# Design review: a nanobody against ribosomal protein L30

The surface covered in this work lay on 50S ribosomal protein L30 from Candidatus Woesearchaeota. It brought together a helical stretch near the start of the chain and a helix with flanking loops near the end, and it mixed charged, polar and nonpolar side chains.

Target sequence: MAKKQKAQDQQVVGEDSTLKELRQKITDNKVVLGTERVLKALREQAVERVLVARNCPDQIRNDLVHYAALVNIPIITLGLNNEELGVFCKKNFFVSVLATQ

Starting nanobody (VHH): QVQLQESGGGLVQPGGSLRLSCTASESIFRIISMGWYRQISGKERELVARIYSSGGLKDYSDSVKGRFTITRDNTKNTVYLQMNSLKRGDTAVYYCNAAVLWPDEIEDIWGQGTQVTVSS

The predicted pose of the binder on its target:
């Protein structure tokens, strides 16, 4: 039963409804981008969920799993890689980690 | 640099169909996604549909979901937008877009735009 949360968090979710909800949050300016900003938002308990790119490094994912578990926040793995998630977020840089609020 | 060649616009009646195509010129830039935005008169340019290079995920605006289909042919440099069940509200200038990587930044490349007019 160890690491049950990590194994579930590695499932890829690229579903239309997840991306639709994310786009609405981006439009509403209710998104935090970047690992350090997400970790800060988790400590402040100001996160609805965490979303990570398909190719998010394991070290970063493991840190997020640890801290998100402390505050009961789900982590979703998107079917987009960091380059594509950057495009989705309307940024000119890569996005590996984000959180909705 | 990358250049986009668009085609397929025109005038149709409500309920009709059009197919847009867009071909990106050969370049050293890596294409991350291709798709269409539109600008309805008096409004900001908005996403219509996009297809991502990795895995081929597709992203549609709510206003066109179920009516428009974006596809990529056997070359990843050409995309098509099949526009069915057109409504007067779909009247707009449609711009092909490609997001490209060069060298460490994502840049948007835009086509010249093609008019789609839905009118009886």
């Amino acid at each position: 039963m160890a690491k049950k949360q990590k194994a579930q968090d590695q499932q890829v979710v690229g579903e239309d409804s997840t991306l639709k909800e994310l786009r609405q949050k981006i439009t509403d300016n209710k998104v935090v981008l970047g690992t350090e900003r997400v970790l800060k938002a988790l400590r402040e308990q100001a996160v609805e969920r965490v979303l990570v790119a398909r190719n998010c490094p394991d070290q970063i994912r493991n840190d997020l799993v640890h801290y998100a578990a402390l505050v009961n926040i789900p982590i979703i793995t998107l079917g987009l890689n960091n380059e594509e998630l950057g495009v989705f977020c309307k940024k000119n840089f890569f996005v590996s980690v984000l959180a909705t609020q | 640099q990358v250049q986009l060649q668009e085609s397929g616009g025109g005038l149709v009646q409500p309920g009709g169909s059009l197919r847009l195509s867009c071909t990106a010129s050969e370049s050293i830039f890596r294409i991350i996604s291709m798709g269409w935005y539109r600008q309805i008169s008096g409004k900001e340019r908005e996403l219509v549909a996009r297809i991502y290079s990795s895995g081929g995920l597709k992203d549609y605006s709510d206003s066109v979901k179920g009516r428009f289909t974006i596809t990529r042919d056997n070359t990843k440099n050409t995309v098509y937008l099949q526009m069915n069940s057109l409504k007067r509200g779909d009247t707009a200038v449609y711009y092909c877009n490609a997001a490209v990587l060069w060298p460490d930044e994502i840049e948007d490349i835009w086509g010249q735009g093609t008019q789609v007019t839905v009118s009886s």

All structures and outcomes described here were model predictions, and none came from an experiment. A script chose the edits and applied each step to the running best. Residues are numbered sequentially along each chain, without an antibody numbering scheme.

## Step 1: Positions 30 and 53

The binder received R to Y at position 30, in CDR1, and S to L at position 53, in CDR2. The starting design had no reliable placement on the target, so neither old residue had assignable contacts. Versus the running best, the variant was probably the weaker binder. It also lacked a reliable placement, leaving the result unexplained, and both edits were dropped.

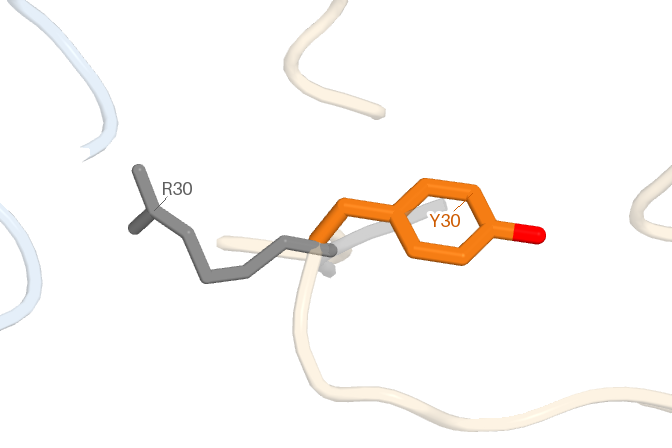
R to Y at position 30, with the old binder laid onto the new pose, the old side chain gray and the new one orange; target residues, blue in other close-ups, are too distant to appear. Dashes in these pictures mark polar contacts in a single prediction; the text follows the consensus of the predictions, so the two can differ.

## Step 2: Positions 33 and 57

This step paired S to Y at position 33, in CDR1, with L to N at position 57, in CDR2. Neither old residue had known partners. With these edits applied, predicted binding was reduced. The pose remained uncertain and offered no explanation, so the starting design stayed.

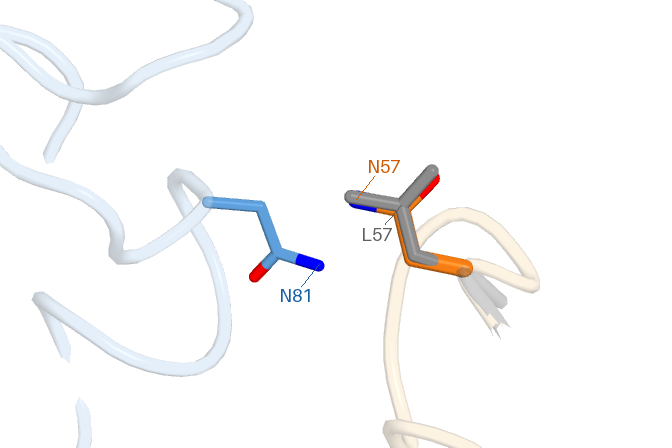
L to N at position 57 near target N81, with the old binder laid onto the new pose.

## Step 3: Position 32

The edit I to R at position 32 put a charge in place of a nonpolar CDR1 side chain whose contacts were undefined. The variant's modelled binding underperformed the running best. With no trustworthy pose for either design, the cause could not be traced. I32 was retained.

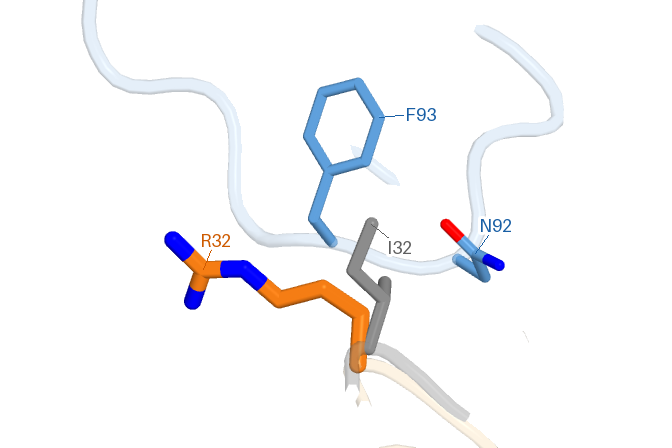
I to R at position 32 near target N92 and F93, with the old binder laid onto the new pose.

## Step 4: Positions 33 and 105

The edits were S to A at position 33 and, in CDR3, E to R at position 105, again with no earlier contacts to go on. The model indicated improved binding, and the variant became the running best.

The binder now had a defined pose, with A33 grazing target V87 and R105 lightly touching target N92. Removing a hydroxyl beside valine may have helped, as may removing a negative charge from a binder facing target E83 and E84. Neither edit could be credited alone.

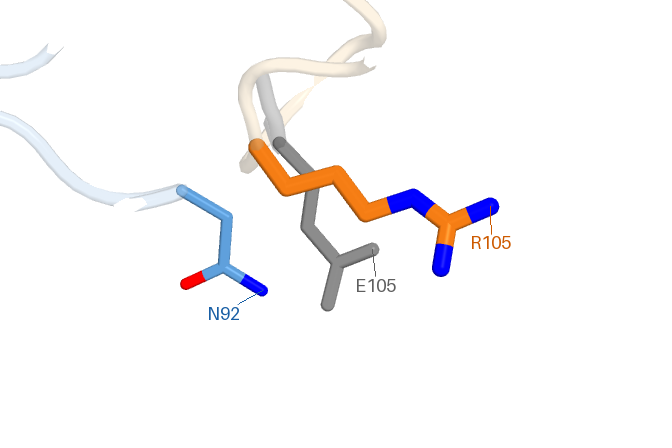
E to R at position 105, with target N92.

## Step 5: Position 101

The edit L to E at position 101 replaced a CDR3 leucine that rested against target F94. Versus the running best, the variant was predicted to be a much weaker binder. It could no longer be placed reliably and was discarded. A carboxylate, which is costly to strip of water, was probably a poor neighbour for the phenyl ring.

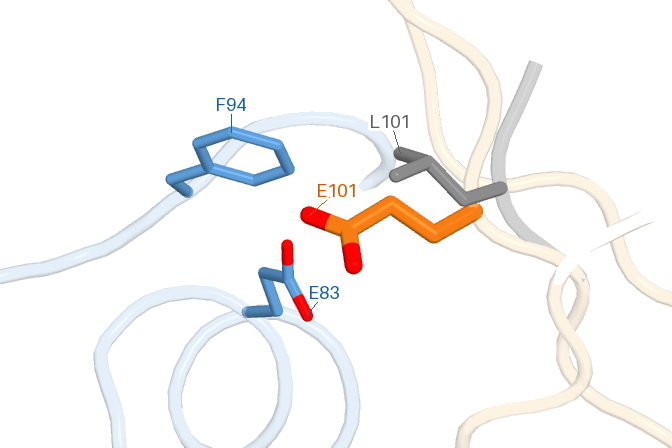
L to E at position 101, laid onto the earlier pose, with target E83 and F94.

## Step 6: Position 52

In CDR2, Y to N at position 52 removed a ring that lay against target L80, E84 and V87. With this edit applied, computed binding was greatly reduced. The pose became uncertain, and Y52 stayed. The small, polar asparagine probably could not cover the largely nonpolar patch that tyrosine had spanned.

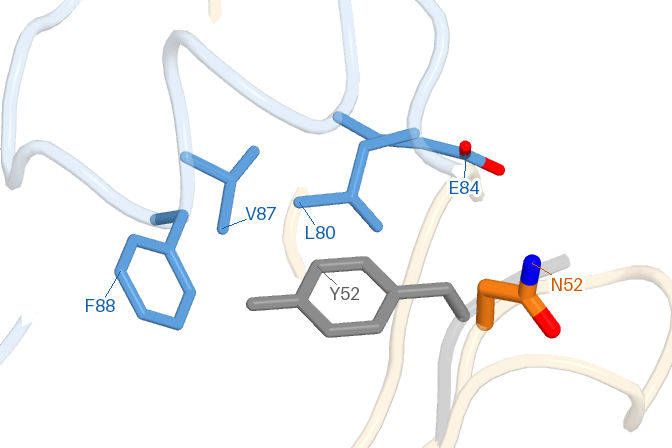
Y to N at position 52, laid onto the earlier pose, with target L80, E84, V87 and F88.

## Step 7: Position 105

The edit R to K at position 105 exchanged one positive side chain for another where the binder just reached target N92. The variant's predicted binding roughly paralleled the running best. Lysine made the same glancing contact, suggesting that arginine's particular head group mattered little here. The running best kept R105.

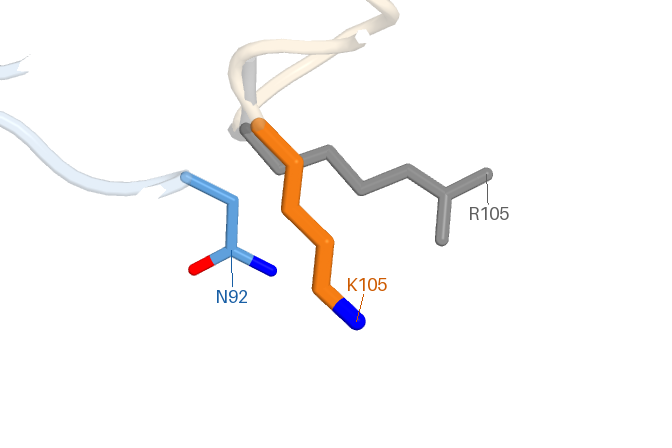
R to K at position 105, with target N92.

## Step 8: Position 103

The edit P to K at position 103 replaced a CDR3 proline that had no persistent contact with the target. The model indicated greatly improved binding, and the edit was carried forward.

Lysine found no lasting partner either, so contacts did not explain the gain. Releasing proline's backbone constraint might have let the loop settle better, or the added charge might have complemented the site's acidic residues from a distance.

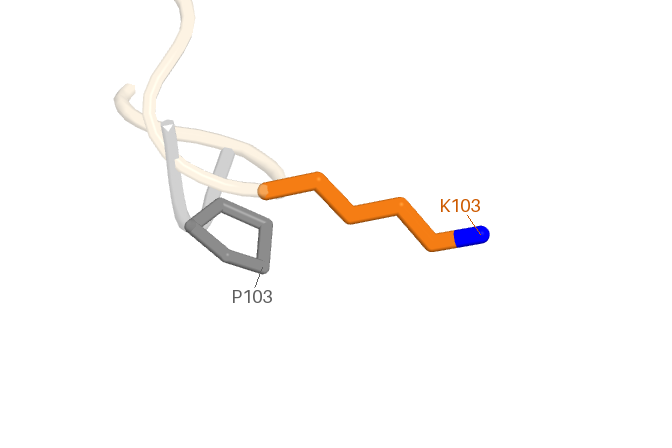
P to K at position 103, with no target residue near enough to be drawn.

## Step 9: Positions 32 and 106

This step combined I to L at position 32 with I to T at position 106. Binder I32 had touched target E83, E84 and V87. I106, in CDR3, had nestled against target G86, V87, N92 and F94, with a hydrogen bond between its backbone and that of N92. Versus the running best, the variant was expected to be the weaker binder, and it was set aside.

L32 lost target E84, while T106 lost G86 and F94 but kept the backbone bond. Thinner packing was the likely cause, though either edit could have been responsible.

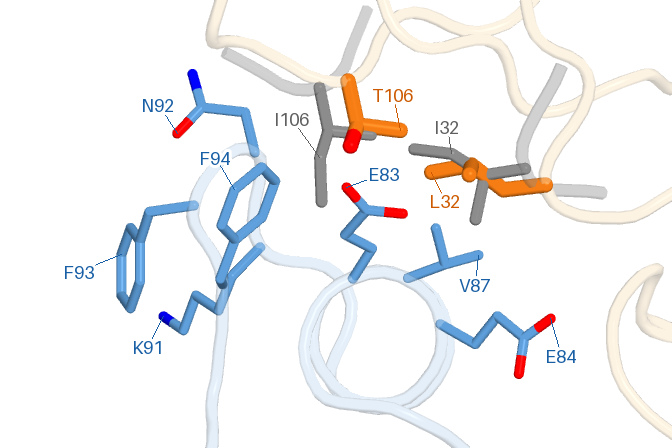
I to T at position 106 and I to L at position 32, with target residues including E83, E84, V87, N92 and F94.

## Step 10: Position 101

The edit L to P at position 101 returned to the leucine beside target F94. With it applied, predicted binding was enhanced, and P101 joined the running best.

Proline kept the F94 contact while the pose shifted. Binder Y52 gained target F88, binder D62 lost a salt bridge to target K20, and binder A99 left target V87. Proline may have braced the loop while preserving a nonpolar contact that glutamate could not offer, although the shift made a single cause hard to assign.

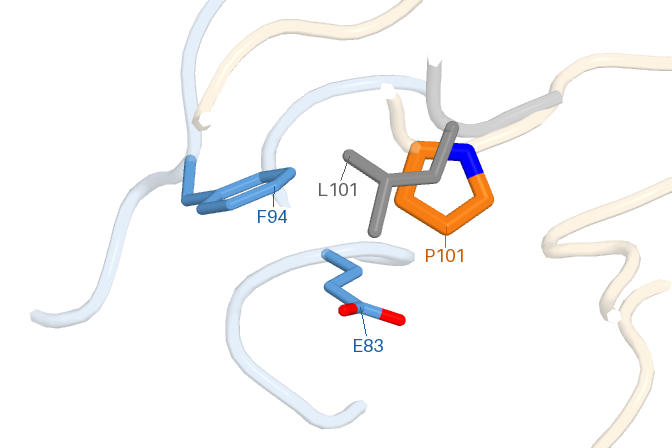
L to P at position 101, with target E83 and F94.

## Step 11: Positions 105 and 106

The edits were R to Y at position 105 and I to T at position 106. R105 had brushed target N92 and F94, and I106 had fitted against target G86, V87, N92, F93 and F94. The variant's computed binding underperformed the running best, so neither edit was kept.

Y105 leaned on target N92. T106 held only its packing and backbone bond with that residue, and binder I32 lost target V87. Reduced nonpolar contact was a plausible cause, but the loss of positive charge could also have contributed.

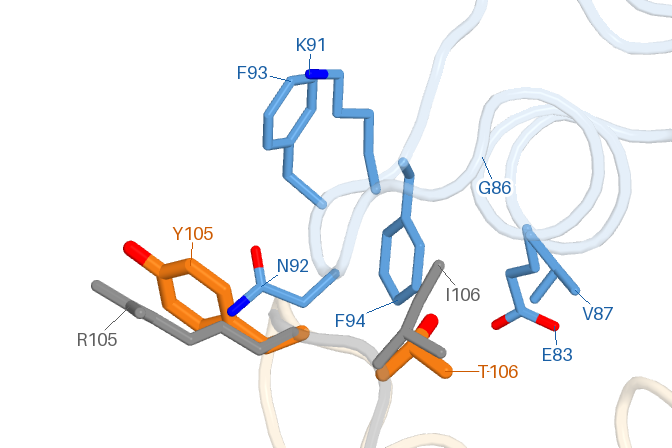
I to T at position 106 and R to Y at position 105, with target residues including G86, V87, N92, F93 and F94.

## Step 12: Positions 54 and 106

Here S to A at position 54 accompanied I to V at position 106. Binder S54, in CDR2, had hydrogen-bonded to target R54 and E84, while I106 had bridged the target's helix and the following loop. The model indicated impaired binding, and the running best stood.

A54 retained only the backbone bond to E84. The shorter V106 kept its backbone bond to target N92 but no longer reached G86 or F93. The missing hydroxyl, the smaller packing surface or both could have accounted for the decline.

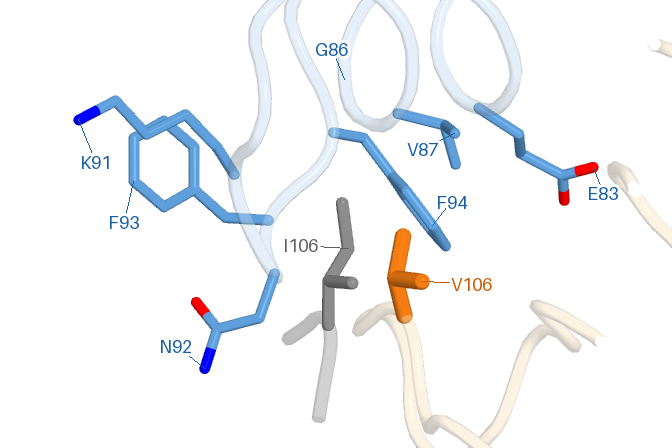
I to V at position 106, with target residues including G86, V87, N92, F93 and F94.

## Step 13: Position 106

The lone edit I to L at position 106 changed the branching of the side chain lying against target G86, V87 and N92 through F94. Versus the running best, the variant was predicted to be the weaker binder, and I106 remained.

Leucine kept the backbone bond and most of the packing but lost target F93, while binder A99 regained target V87. Because the two side chains match in size, the result suggested that shape mattered here.

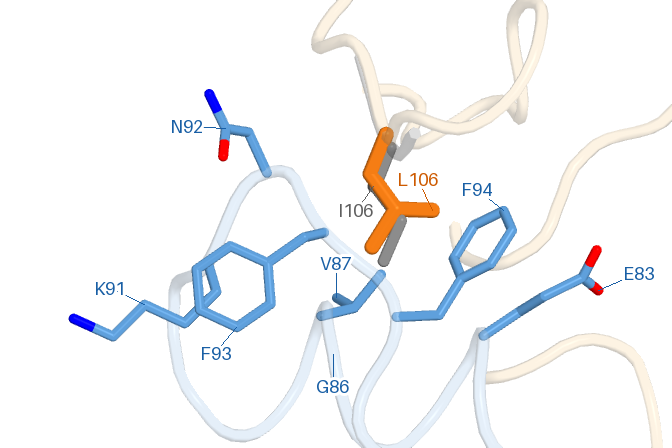
I to L at position 106, with the old binder laid onto the new pose, near target G86, V87, N92, F93 and F94.

## Step 14: Position 52

The edit Y to E at position 52 replaced the ring that by now covered target L80, E84, V87 and F88. With it applied, modelled binding was sharply reduced. No dependable pose remained, and the edit was rejected. Glutamate probably sacrificed the ring's packing while also bringing a negative charge toward target E84.

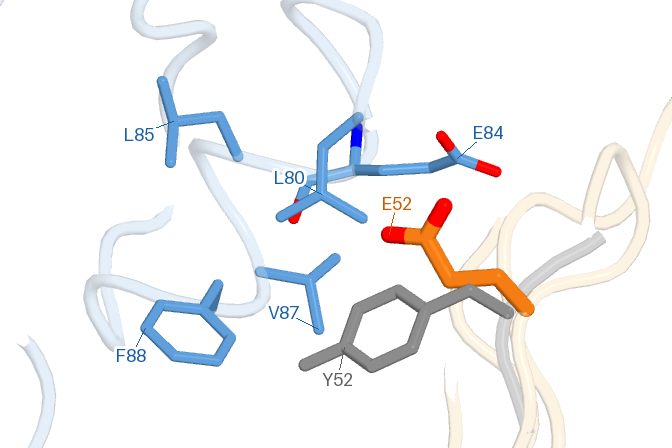
Y to E at position 52, laid onto the earlier pose, with target L80, E84, L85, V87 and F88.

## Step 15: Positions 55 and 59

CDR2 received G to A at position 55 and D to E at position 59. G55 had made no consistent contact, and D59 had formed a salt bridge with target R23. The variant's predicted binding outperformed the running best, and both edits were adopted.

A55 touched target L80 and made a backbone hydrogen bond to target E84. The longer E59 kept the salt bridge and also reached target F88. Elsewhere, binder S54 lost its side-chain bond to E84, and binder R50 came near the like-charged target R23. The added contacts apparently outweighed these costs, though each edit's share was unknown.

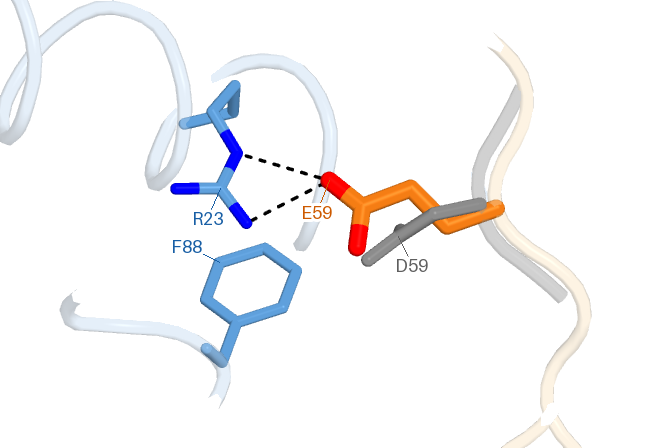
D to E at position 59, with target R23 and F88.

## Step 16: Position 52

The edit Y to R at position 52 put a long, positive side chain where tyrosine had met target L80, E84, V87 and F88. The model indicated severely impaired binding. The variant had no credible placement and was dropped. Any attraction to E84 seemingly could not make up for losing a broad, uncharged ring.

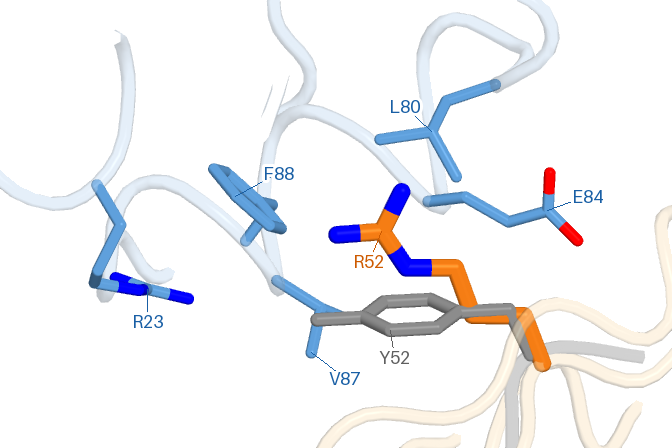
Y to R at position 52, laid onto the earlier pose, with target R23, L80, E84, V87 and F88.

## Step 17: Position 52

The edit Y to D at position 52 placed a short acid on the same patch. Versus the running best, the variant was expected to be a far weaker binder, and it was not kept.

D52 lost the tyrosine's packing and sat near the negative charge of target E84. Binder S53 lost its backbone bond to E84 and A55 left target L80, although L57 gained target F88. Lost packing and repulsion together probably loosened this part of CDR2.

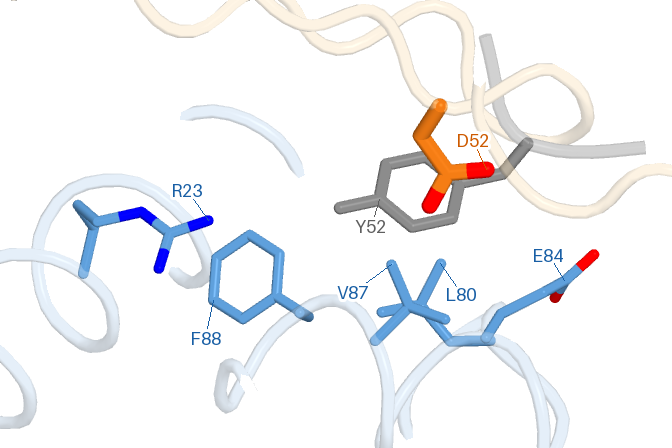
Y to D at position 52, with target R23, L80, E84, V87 and F88.

## Step 18: Positions 50 and 52

This step joined R to D at position 50 with Y to K at position 52. Binder R50 had rested on target V87, close to R23, and Y52 had covered its usual patch. The variant's computed binding underperformed the running best by a wide margin, and both edits were discarded.

The pose was unresolved. Losing the ring was a likely contributor, so the step did not show whether an acid near target R23 would help by itself.

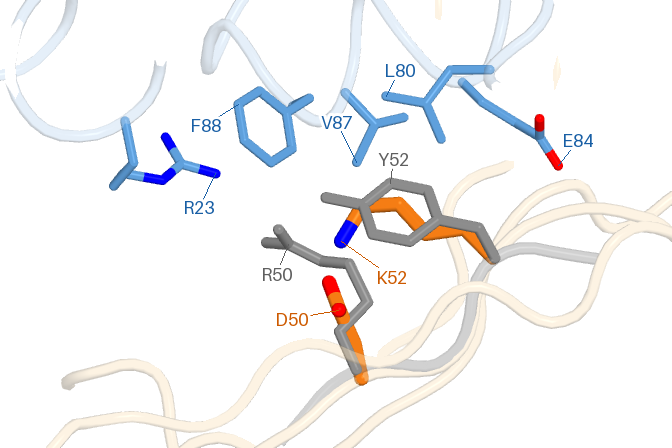
Y to K at position 52 and R to D at position 50, laid onto the earlier pose, with target R23, L80, E84, V87 and F88.

## Step 19: Position 52

The edit Y to N at position 52 was repeated, now in a binder whose tyrosine touched target F88 as well as L80, E84 and V87. With it applied, predicted binding was again greatly reduced, and Y52 stayed.

This time a pose survived, in which N52 touched only target E84 and binder S53 lost its backbone bond to that residue. Since asparagine is neutral, lost packing appeared sufficient for a large penalty even without charge repulsion.

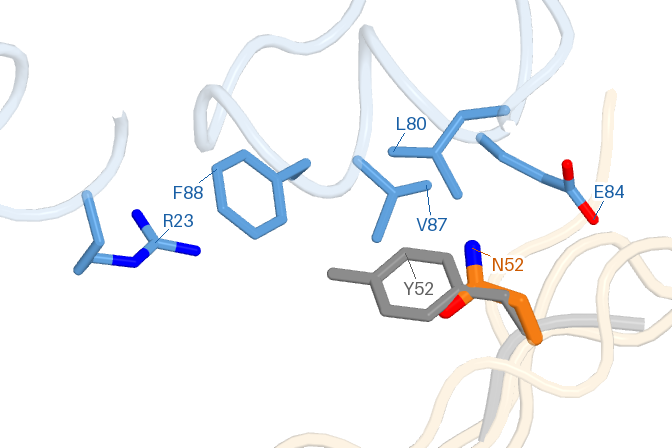
Y to N at position 52, with target R23, L80, E84, V87 and F88.

## The resulting design

The overall best was the design from step 15: QVQLQESGGGLVQPGGSLRLSCTASESIFRIIAMGWYRQISGKERELVARIYSSAGLKEYSDSVKGRFTITRDNTKNTVYLQMNSLKRGDTAVYYCNAAVPWKDRIEDIWGQGTQVTVSS

It carried S to A at position 33, G to A at 55, D to E at 59, L to P at 101, P to K at 103 and E to R at 105. Its predicted binding was far better than that of the start, and its interface was modelled with confidence.

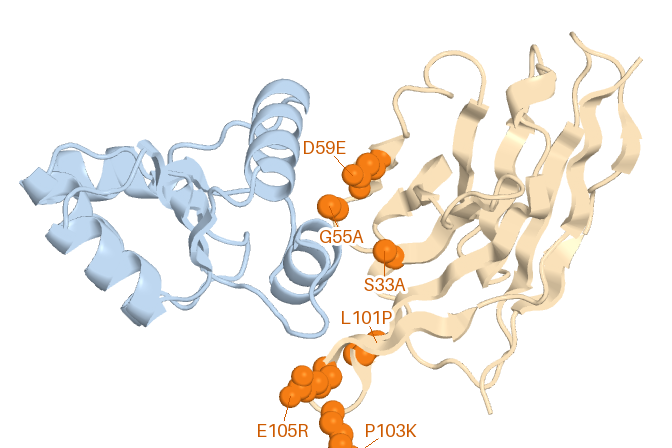
The whole final complex, with the target pale blue, the binder pale orange and the side chains that differ from the start as orange spheres.

## What this target wants from a binder

The predictions favored two main packing residues. Binder Y52 covered target L80, E84, V87 and F88, and every polar or charged replacement tried fared far worse. Other aromatics went untested. Binder I106 fitted against target G86, V87 and the N92 to F94 loop, with a backbone bond to N92. Even leucine fell short there, as did valine and threonine in paired edits.

Around these, the favored design hydrogen-bonded to target E84 through the backbone of positions 53 to 55. Nonpolar I32, A55 and L57 added cover over target V87, L80 and L19, while binder R30 and E59 formed salt bridges with target E83 and R23, respectively. In CDR3, the predictions preferred proline to leucine at 101 and lysine to proline at 103, and accepted arginine or lysine at 105.

They argued against charged or small polar side chains at 52, an acid at 101 beside target F94, and shortening or rebranching the isoleucine at 106.